# Reading a nanobody interface with an ABM domain-containing protein

The starting design is a 116-residue nanobody modeled against an ABM domain-containing protein from unclassified Acidobacteriota. Every structure and binding outcome here is a prediction from a modeled interface, not a measurement.

Target sequence: MFVRKVTTLLKPNSISKFSRLMEQEVIPMLRKQDGFQDELTFFDPSEDGVTGISLWDKASNAEIYSRETYPAVLEKLAVLIEGTPKVDTYETLNSTFHKSATTLAAVA

Starting design: QVQLVESGGGLVQPRGSLRLSCAASGFKDYIYMVSWYRQAPGKEREMVSTIFFGKGTKNYSDSVKGRFTISRDNAKNTVYLHMNSLKPEDTAVYYCNAFAASGTPWGQGTQVTVSS

Folding the sequences together gives this model.
């Protein structure tokens, strides 16, 4: 699996708005992408920032998303974002993320 | 890989105007947005304005709203910051920063000095 992590600051009092926008608009766009597996979005309550982690079957599908679809995703979030986001990418070593009970038993 | 070069800084009198340019090169990379930041002596670097490369959405900090305008010339791959009604408080080094597919490069900075 390939991991795409985006970290960004948000405008004050934007966590609930960000969560709704992710759920109602962005996650449906992600589910349509070839190779998309899962999305985790989280925040530290003591900070004005969020982190989104998307999981992909392979790097090439994440790259296609990053080039062809992510610009539209970013523009939808523009009203909530403060500053310049940061993208980091990783190869996965181990994961139990979003697997069926049978699949989880097979991973080990 | 995207490289950014700022230009247009200088010395200007209060209520004057300047236009900063941020020219992007190394065009194999996709740029999502460009931001202008500034850093005055003894202060933290702060965001000034952002333009998103999709629909051209523009954001401004409260301190510059109504006085500064960000714009993009797609043909020249250049982002401008039009600064009007300049104040001594606008004195800083101005940096452009891109959020691109391959990273978040910074320019070298250009000095803006608003004399009293």
């Amino acid at each position: 699996m390939f991991v795409r992590k985006v970290t960004t600051l948000l405008k004050p009092n934007s966590i609930s708005k960000f969560s709704r926008l992710m759920e109602q608009e962005v996650i449906p766009m992600l589910r349509k992408q070839d190779g998309f597996q899962d999305e985790l979005t989280f925040f530290d309550p003591s900070e004005d920032g969020v982190t989104g982690i998307s999981l992909w079957d392979k790097a090439s599908n994440a790259e296609i998303y990053s080039r062809e679809t992510y610009p539209a995703v970013l523009e939808k979030l523009a009203v909530l974002i403060e500053g310049t986001p940061k993208v980091d990418t990783y190869e996965t070593l181990n994961s139990t993320f979003h697997k069926s009970a049978t699949t989880l038993a097979a991973v080990a | 890989q995207v490289q950014l070069v700022e230009s247009g800084g200088g010395l200007v009198q209060p209520r004057g105007s300047l236009r900063l340019s941020c020219a992007a090169s190394g065009f194999k990379d996709y740029i999502y947005m460009v931001s202008w930041y500034r850093q005055a002596p003894g202060k933290e670097r702060e965001m000034v304005s952002t333009i998103f490369f999709g629909k051209g959405t523009k954001n401004y900090s409260d301190s510059v709203k109504g006085r500064f305008t960000i714009s993009r010339d797609n043909a020249k791959n250049t982002v401008y910051l039009h600064m009007n009604s300049l104040k001594p408080e606008d004195t800083a080094v101005y940096y452009c920063n891109a959020f691109a597919a391959s990273g978040t490069p910074w320019g070298q900075g250009t000095q803006v000095t608003v004399s009293s």

Residues are numbered sequentially along each chain, not by an antibody scheme. The nanobody's binding loops, CDR1 to CDR3, lie across a helical stretch of the target and a neighboring loop and strand. In CDR1, binder Y32 hydrogen-bonds to target S66 and rests against target Y70, P71 and L74. CDR2 gathers hydrogen bonds around target E75. In CDR3, binder F99 reaches from the helix to the strand, while binder N97 joins framework residue Y37 in hydrogen-bonding to target T84.

Each candidate makes one replacement in the parent sequence, the best binder design so far.

## Candidate 1: G103S

What is the likely effect of G103S, in CDR3?

Result: likely a gain in binding.

Neither glycine nor serine keeps a steady contact with the target, so the contacts do not explain the gain. Serine allows fewer backbone shapes and may steady the loop. G103S enters the parent sequence.

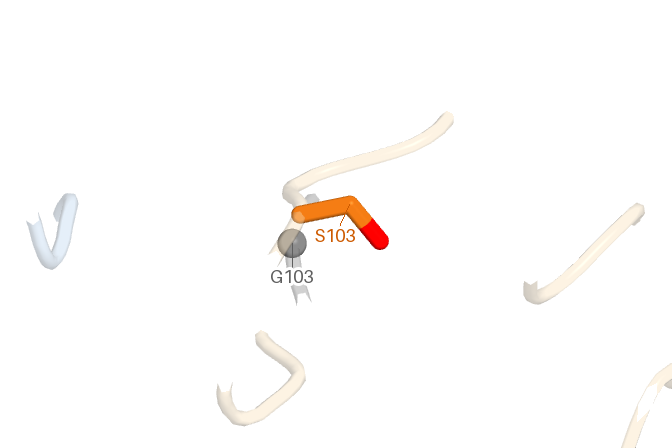
G103S, with no target residue near enough to draw; close-ups show the old side chain in gray, the new in orange and target residues in blue. Dashes in these pictures mark polar contacts in a single prediction; the text goes by what most predictions agree on, which may be fewer bonds.

## Candidate 2: Y30F

Does Y30F, in CDR1, make a better binder than the parent sequence?

Result: no, the two are predicted to be on par.

Both rings lie against target R67 and P71, suggesting that the tyrosine hydroxyl adds little. The backbone of binder G54 also gains a hydrogen bond to target E75, without evident benefit. Y30 stays.

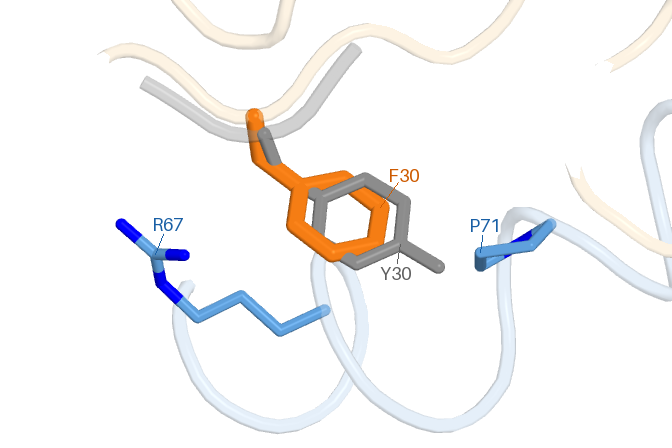
Y30F beside target R67 and P71.

## Candidate 3: Y30N

Does Y30N sacrifice binding strength?

Result: no, predicted strength is preserved.

The small, polar asparagine gives up the ring's packing and only grazes target S66 and R67, while binder G54 again bonds to target E75. The ring appears dispensable, but with nothing gained overall, the parent sequence keeps it.

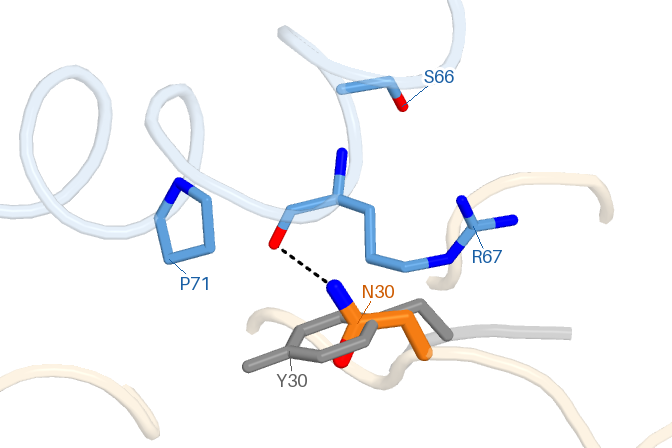
Y30N with target S66, R67 and P71.

## Candidate 4: K55D

Can K55D, in CDR2, be regarded as beneficial for engaging the target?

Result: no, it is predicted to be detrimental.

Lysine lies against target E75 and hydrogen-bonds to it through the backbone, whereas aspartate hardly reaches it. Binder F52 and G56 also lose contacts with that glutamate. Repulsion between negative charges may contribute. K55 is retained.

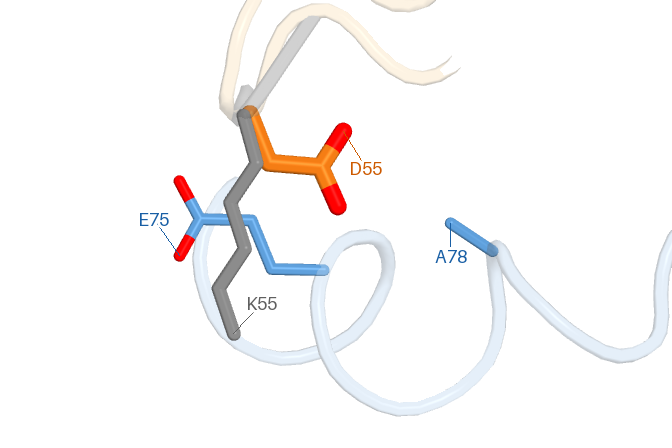
K55D near target E75 and A78, with the old binder laid onto the new pose.

## Candidate 5: K55S

Does K55S leave binding unchanged?

Result: no, predicted binding goes down.

Serine hydrogen-bonds to target E75 through both backbone and side chain, but binder G56 and T57 lose their bonds to it. Since a neutral residue also does worse, repulsion cannot be the whole story at this position. Lysine's length and positive charge may help arrange the loop around the glutamate, and it stays.

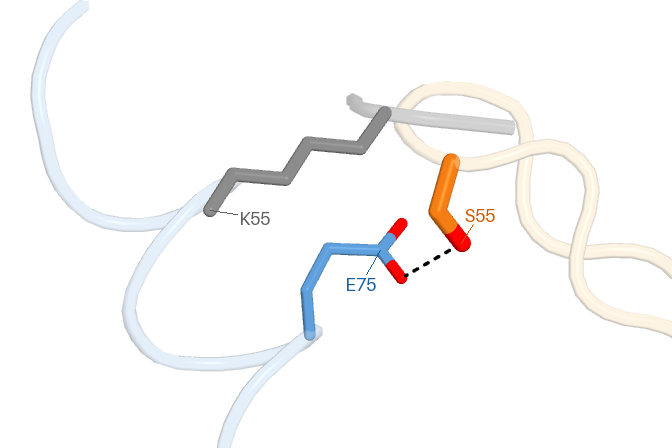
K55S beside target E75.

## Candidate 6: N97A

What is N97A, in CDR3, likely to do?

Result: it likely causes a large loss in binding.

Asparagine fits against target T84 and hydrogen-bonds to it, a bond that alanine's methyl group cannot make. The candidate cannot be placed reliably on the target, so its contacts are unknown, but the asparagine plausibly serves as a polar anchor. N97 is kept.

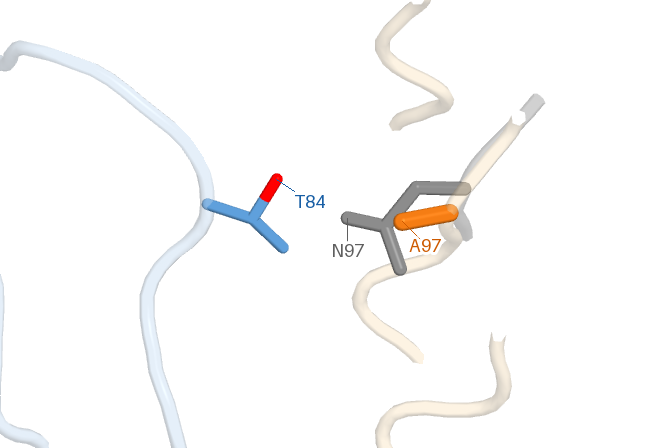
N97A with target T84.

## Candidate 7: F99L

Is the version with F99L, in CDR3, a better binder than the parent sequence?

Result: no, it is predicted to be a poorer one.

Phenylalanine spans target Y70 and L74 on the helix and the stretch from T84 to V87. The smaller leucine retains only target P85 and V87. A new hydrogen bond from binder S35 to target T84 apparently fails to compensate in this setting. F99 remains.

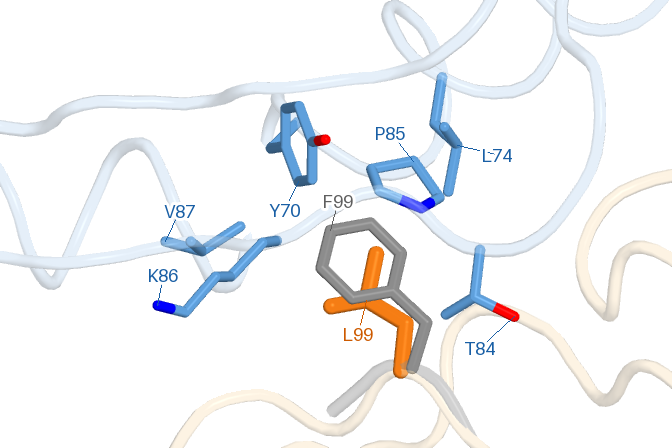
F99L among target Y70, L74, T84, P85, K86 and V87.

## Candidate 8: F99I

Does F99I cost binding strength?

Result: yes, a great deal of predicted strength is lost.

No trustworthy arrangement of the complex emerges, so the new contacts cannot be read. Isoleucine matches leucine in size but branches closer to the backbone, which may fit poorly where the flat ring lies. The replacement is dropped.

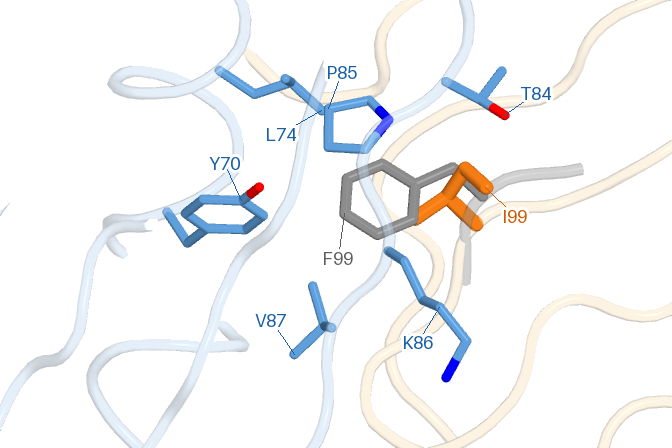
F99I among target Y70, L74, T84, P85, K86 and V87.

## Candidate 9: G54L

Does G54L, in CDR2, help the binder engage the target?

Result: yes, it is predicted to be beneficial.

Glycine only brushes target P71 and E75, whereas leucine settles against both and against A72. Binder T57 shifts its packing from target E75 to A78. Covering more of the helix probably outweighs the losses elsewhere, which include a hydrogen bond from binder Y32 to target S66. G54L is carried forward.

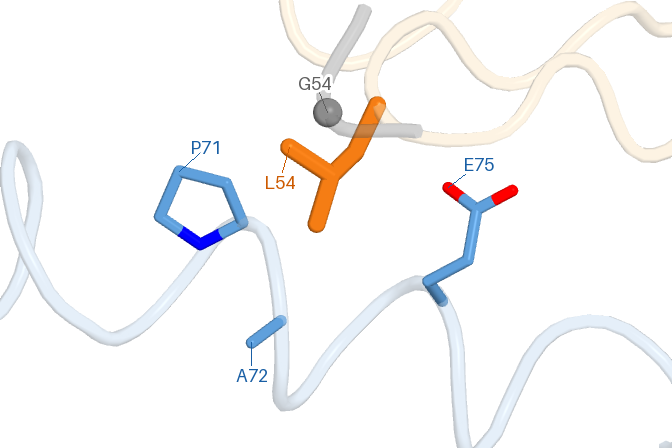
G54L beside target P71, A72 and E75.

## Candidate 10: T57I

Is binding the same after T57I, also in CDR2?

Result: no, modeled binding goes up.

Threonine hydrogen-bonds to target E75 and touches target A78. Isoleucine forfeits the bonds but packs against both residues, and the backbones of binder F53 and L54 now bond to the glutamate. The loop seems to gain nonpolar contact while still satisfying the charged group. T57I joins the parent sequence.

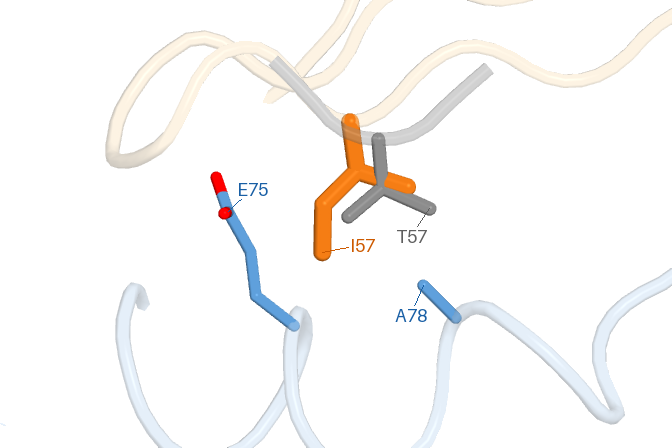
T57I beside target E75 and A78.

## Candidate 11: Y32S

What effect should we expect from Y32S, in CDR1?

Result: likely a large loss in binding.

In the parent sequence, tyrosine hydrogen-bonds to the backbone and side chain of target S66 while its ring meets target Y70, P71 and L74. Serine keeps only the proline contact and is probably too short to do either job well. Binder Y37 also loses a hydrogen bond to target T84. Y32 stays.

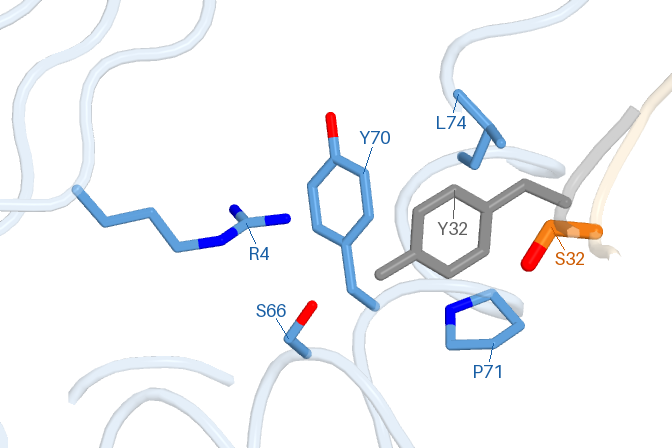
Y32S with target R4, S66, Y70, P71 and L74.

## Candidate 12: A101P

Does the candidate with A101P, in CDR3, outdo the parent sequence?

Result: no, their predicted binding is about equal.

Alanine skims target S66 and V87, and proline skims only S66. This peripheral site seems to tolerate a rigid residue. Added packing elsewhere, such as binder M47 against target G83, brings no clear advantage, so A101 is kept.

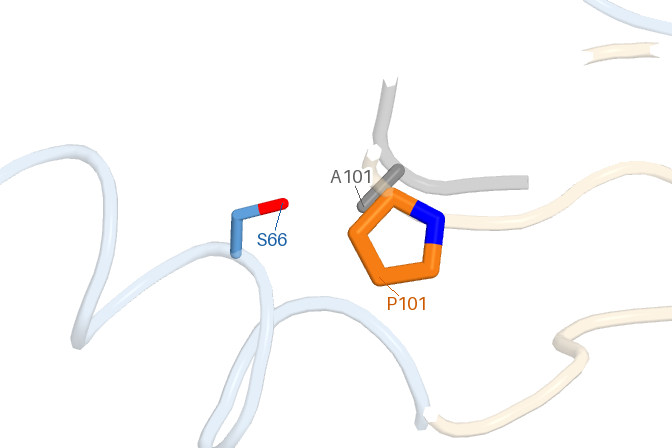
A101P near target S66.

## Candidate 13: G56P

Does G56P, in CDR2, give up binding strength?

Result: yes, computed strength falls sharply.

Glycine makes only glancing contact with target E75, and proline makes no lasting contact. Binder F52 and F53 lose contacts with that glutamate, although binder K55 gains a salt bridge to it. Proline restricts the backbone and lacks an amide hydrogen, so it may distort the loop. G56 remains.

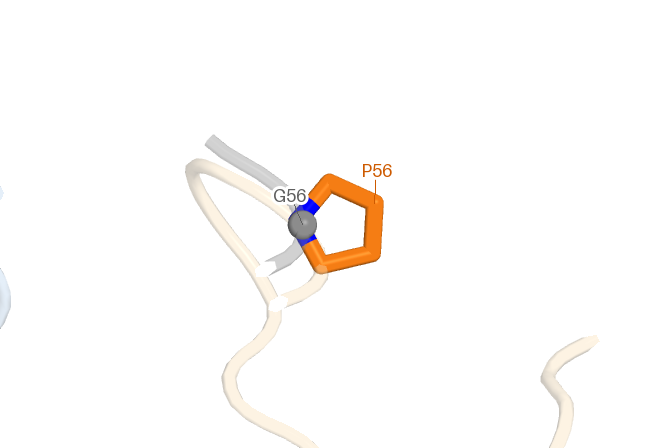
G56P, with no target residue close enough to be drawn.

## Candidate 14: Y32M

Can Y32M be counted as a benefit to binding?

Result: no, it is predicted to be strongly detrimental.

Methionine preserves the packing against target Y70, P71 and L74 but loses the hydrogen bonds to target S66. Binder Y37 again loses a bond to target T84. Nonpolar contact alone appears insufficient, though this replacement cannot separate the value of tyrosine's hydroxyl from that of its ring. Y32 is retained.

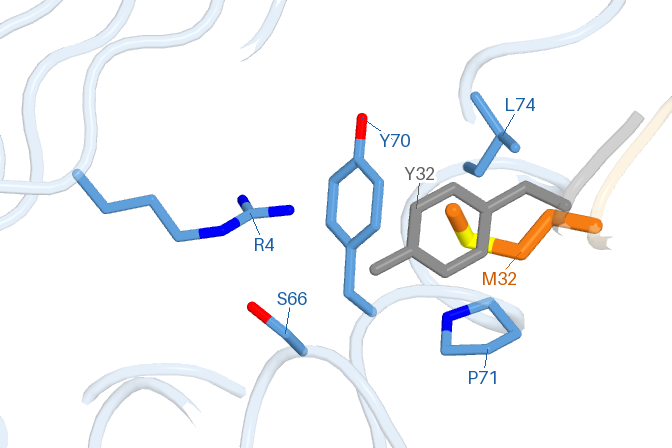
Y32M with target R4, S66, Y70, P71 and L74.

## Candidate 15: V34M

Does V34M, in CDR1, leave binding as it is?

Result: yes, predicted binding is essentially unchanged.

Neither side chain is in steady contact with the target, which may be why the exchange matters little. Neighboring binder M33 picks up packing against target T84 without a clear benefit. V34 stays.

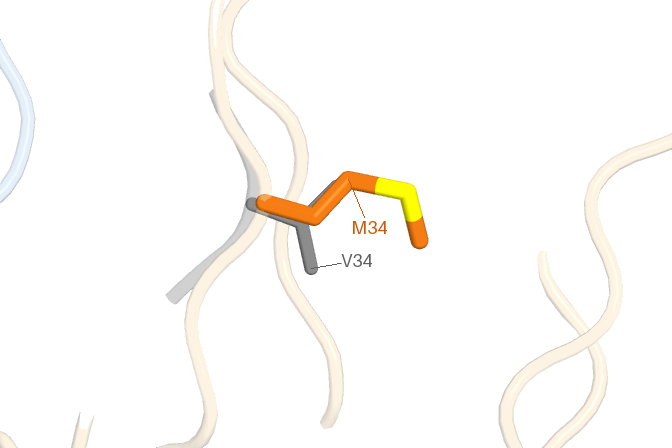
V34M, with no target residue near enough to show.

## Candidate 16: F99L revisited

What is the likely effect of F99L now that the parent sequence carries G54L and T57I?

Result: likely no real change in binding.

Leucine again keeps only target P85 and V87, and binder S35 again bonds to target T84. This time binder M33 also gains packing against target L74 and T84, perhaps covering for the missing ring, although binder Y37 loses a bond to that threonine. A replacement's cost can depend on the surrounding sequence. F99 is kept.

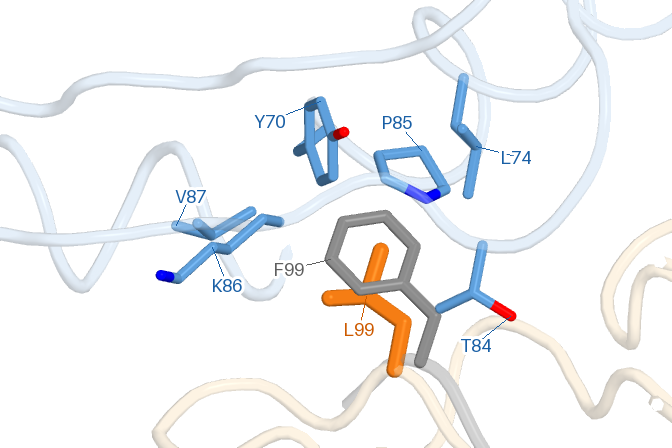
F99L in the later parent sequence, among target Y70, L74, T84, P85, K86 and V87.

## Candidate 17: F52W

Does F52W, in CDR2, give a better binder than the parent sequence?

Result: no, it is predicted to give a far poorer one.

Phenylalanine sits against target L74, E75 and A78. Tryptophan leaves the glutamate and extends to target I81 and P85. Binder F53 and L54 lose their backbone bonds to target E75, and binder I57 loses its packing there. The larger ring probably pushes the loop out of position. F52 stays.

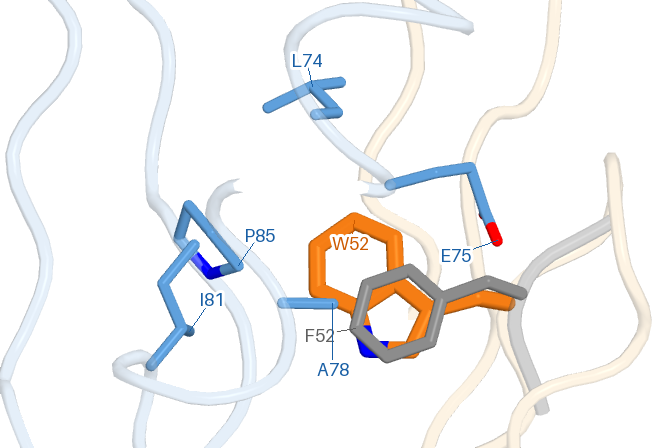
F52W among target L74, E75, A78, I81 and P85.

## The final design

The best design is candidate 10, which combines G54L, T57I and G103S and is predicted to bind far better than the starting design.

Final sequence: QVQLVESGGGLVQPRGSLRLSCAASGFKDYIYMVSWYRQAPGKEREMVSTIFFLKGIKNYSDSVKGRFTISRDNAKNTVYLHMNSLKPEDTAVYYCNAFAASSTPWGQGTQVTVSS

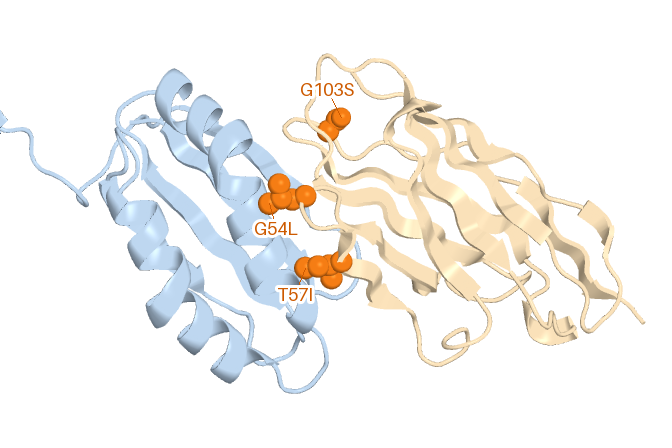
The final complex, with the target in pale blue, the binder in pale orange and the side chains from G54L, T57I and G103S as orange spheres.

## What this target wants from a binder

Along the target helix from P71 to A78, the predictions favor nonpolar side chains on a loop whose backbone can hydrogen-bond to target E75. That means leucine at binder position 54, isoleucine at 57 and phenylalanine at 52, with lysine at 55 and a flexible glycine at 56.

They also favor tyrosine at binder position 32, combining ring packing with bonds to target S66, and asparagine at binder position 97, facing target T84 alongside binder Y37, which is untested. Phenylalanine is the most dependable choice at binder position 99, where leucine keeps pace only in the later parent sequence. Serine is favored at binder position 103 for no visible reason, while positions 30, 34 and 101 tolerate the replacements tried.

In the binder, the predictions argue against serine or methionine at 32, tryptophan at 52, aspartate or serine at 55, proline at 56, alanine at 97 and isoleucine at 99. Several of these bring new contacts, so weigh each replacement by what its neighbors lose as well as by what it gains.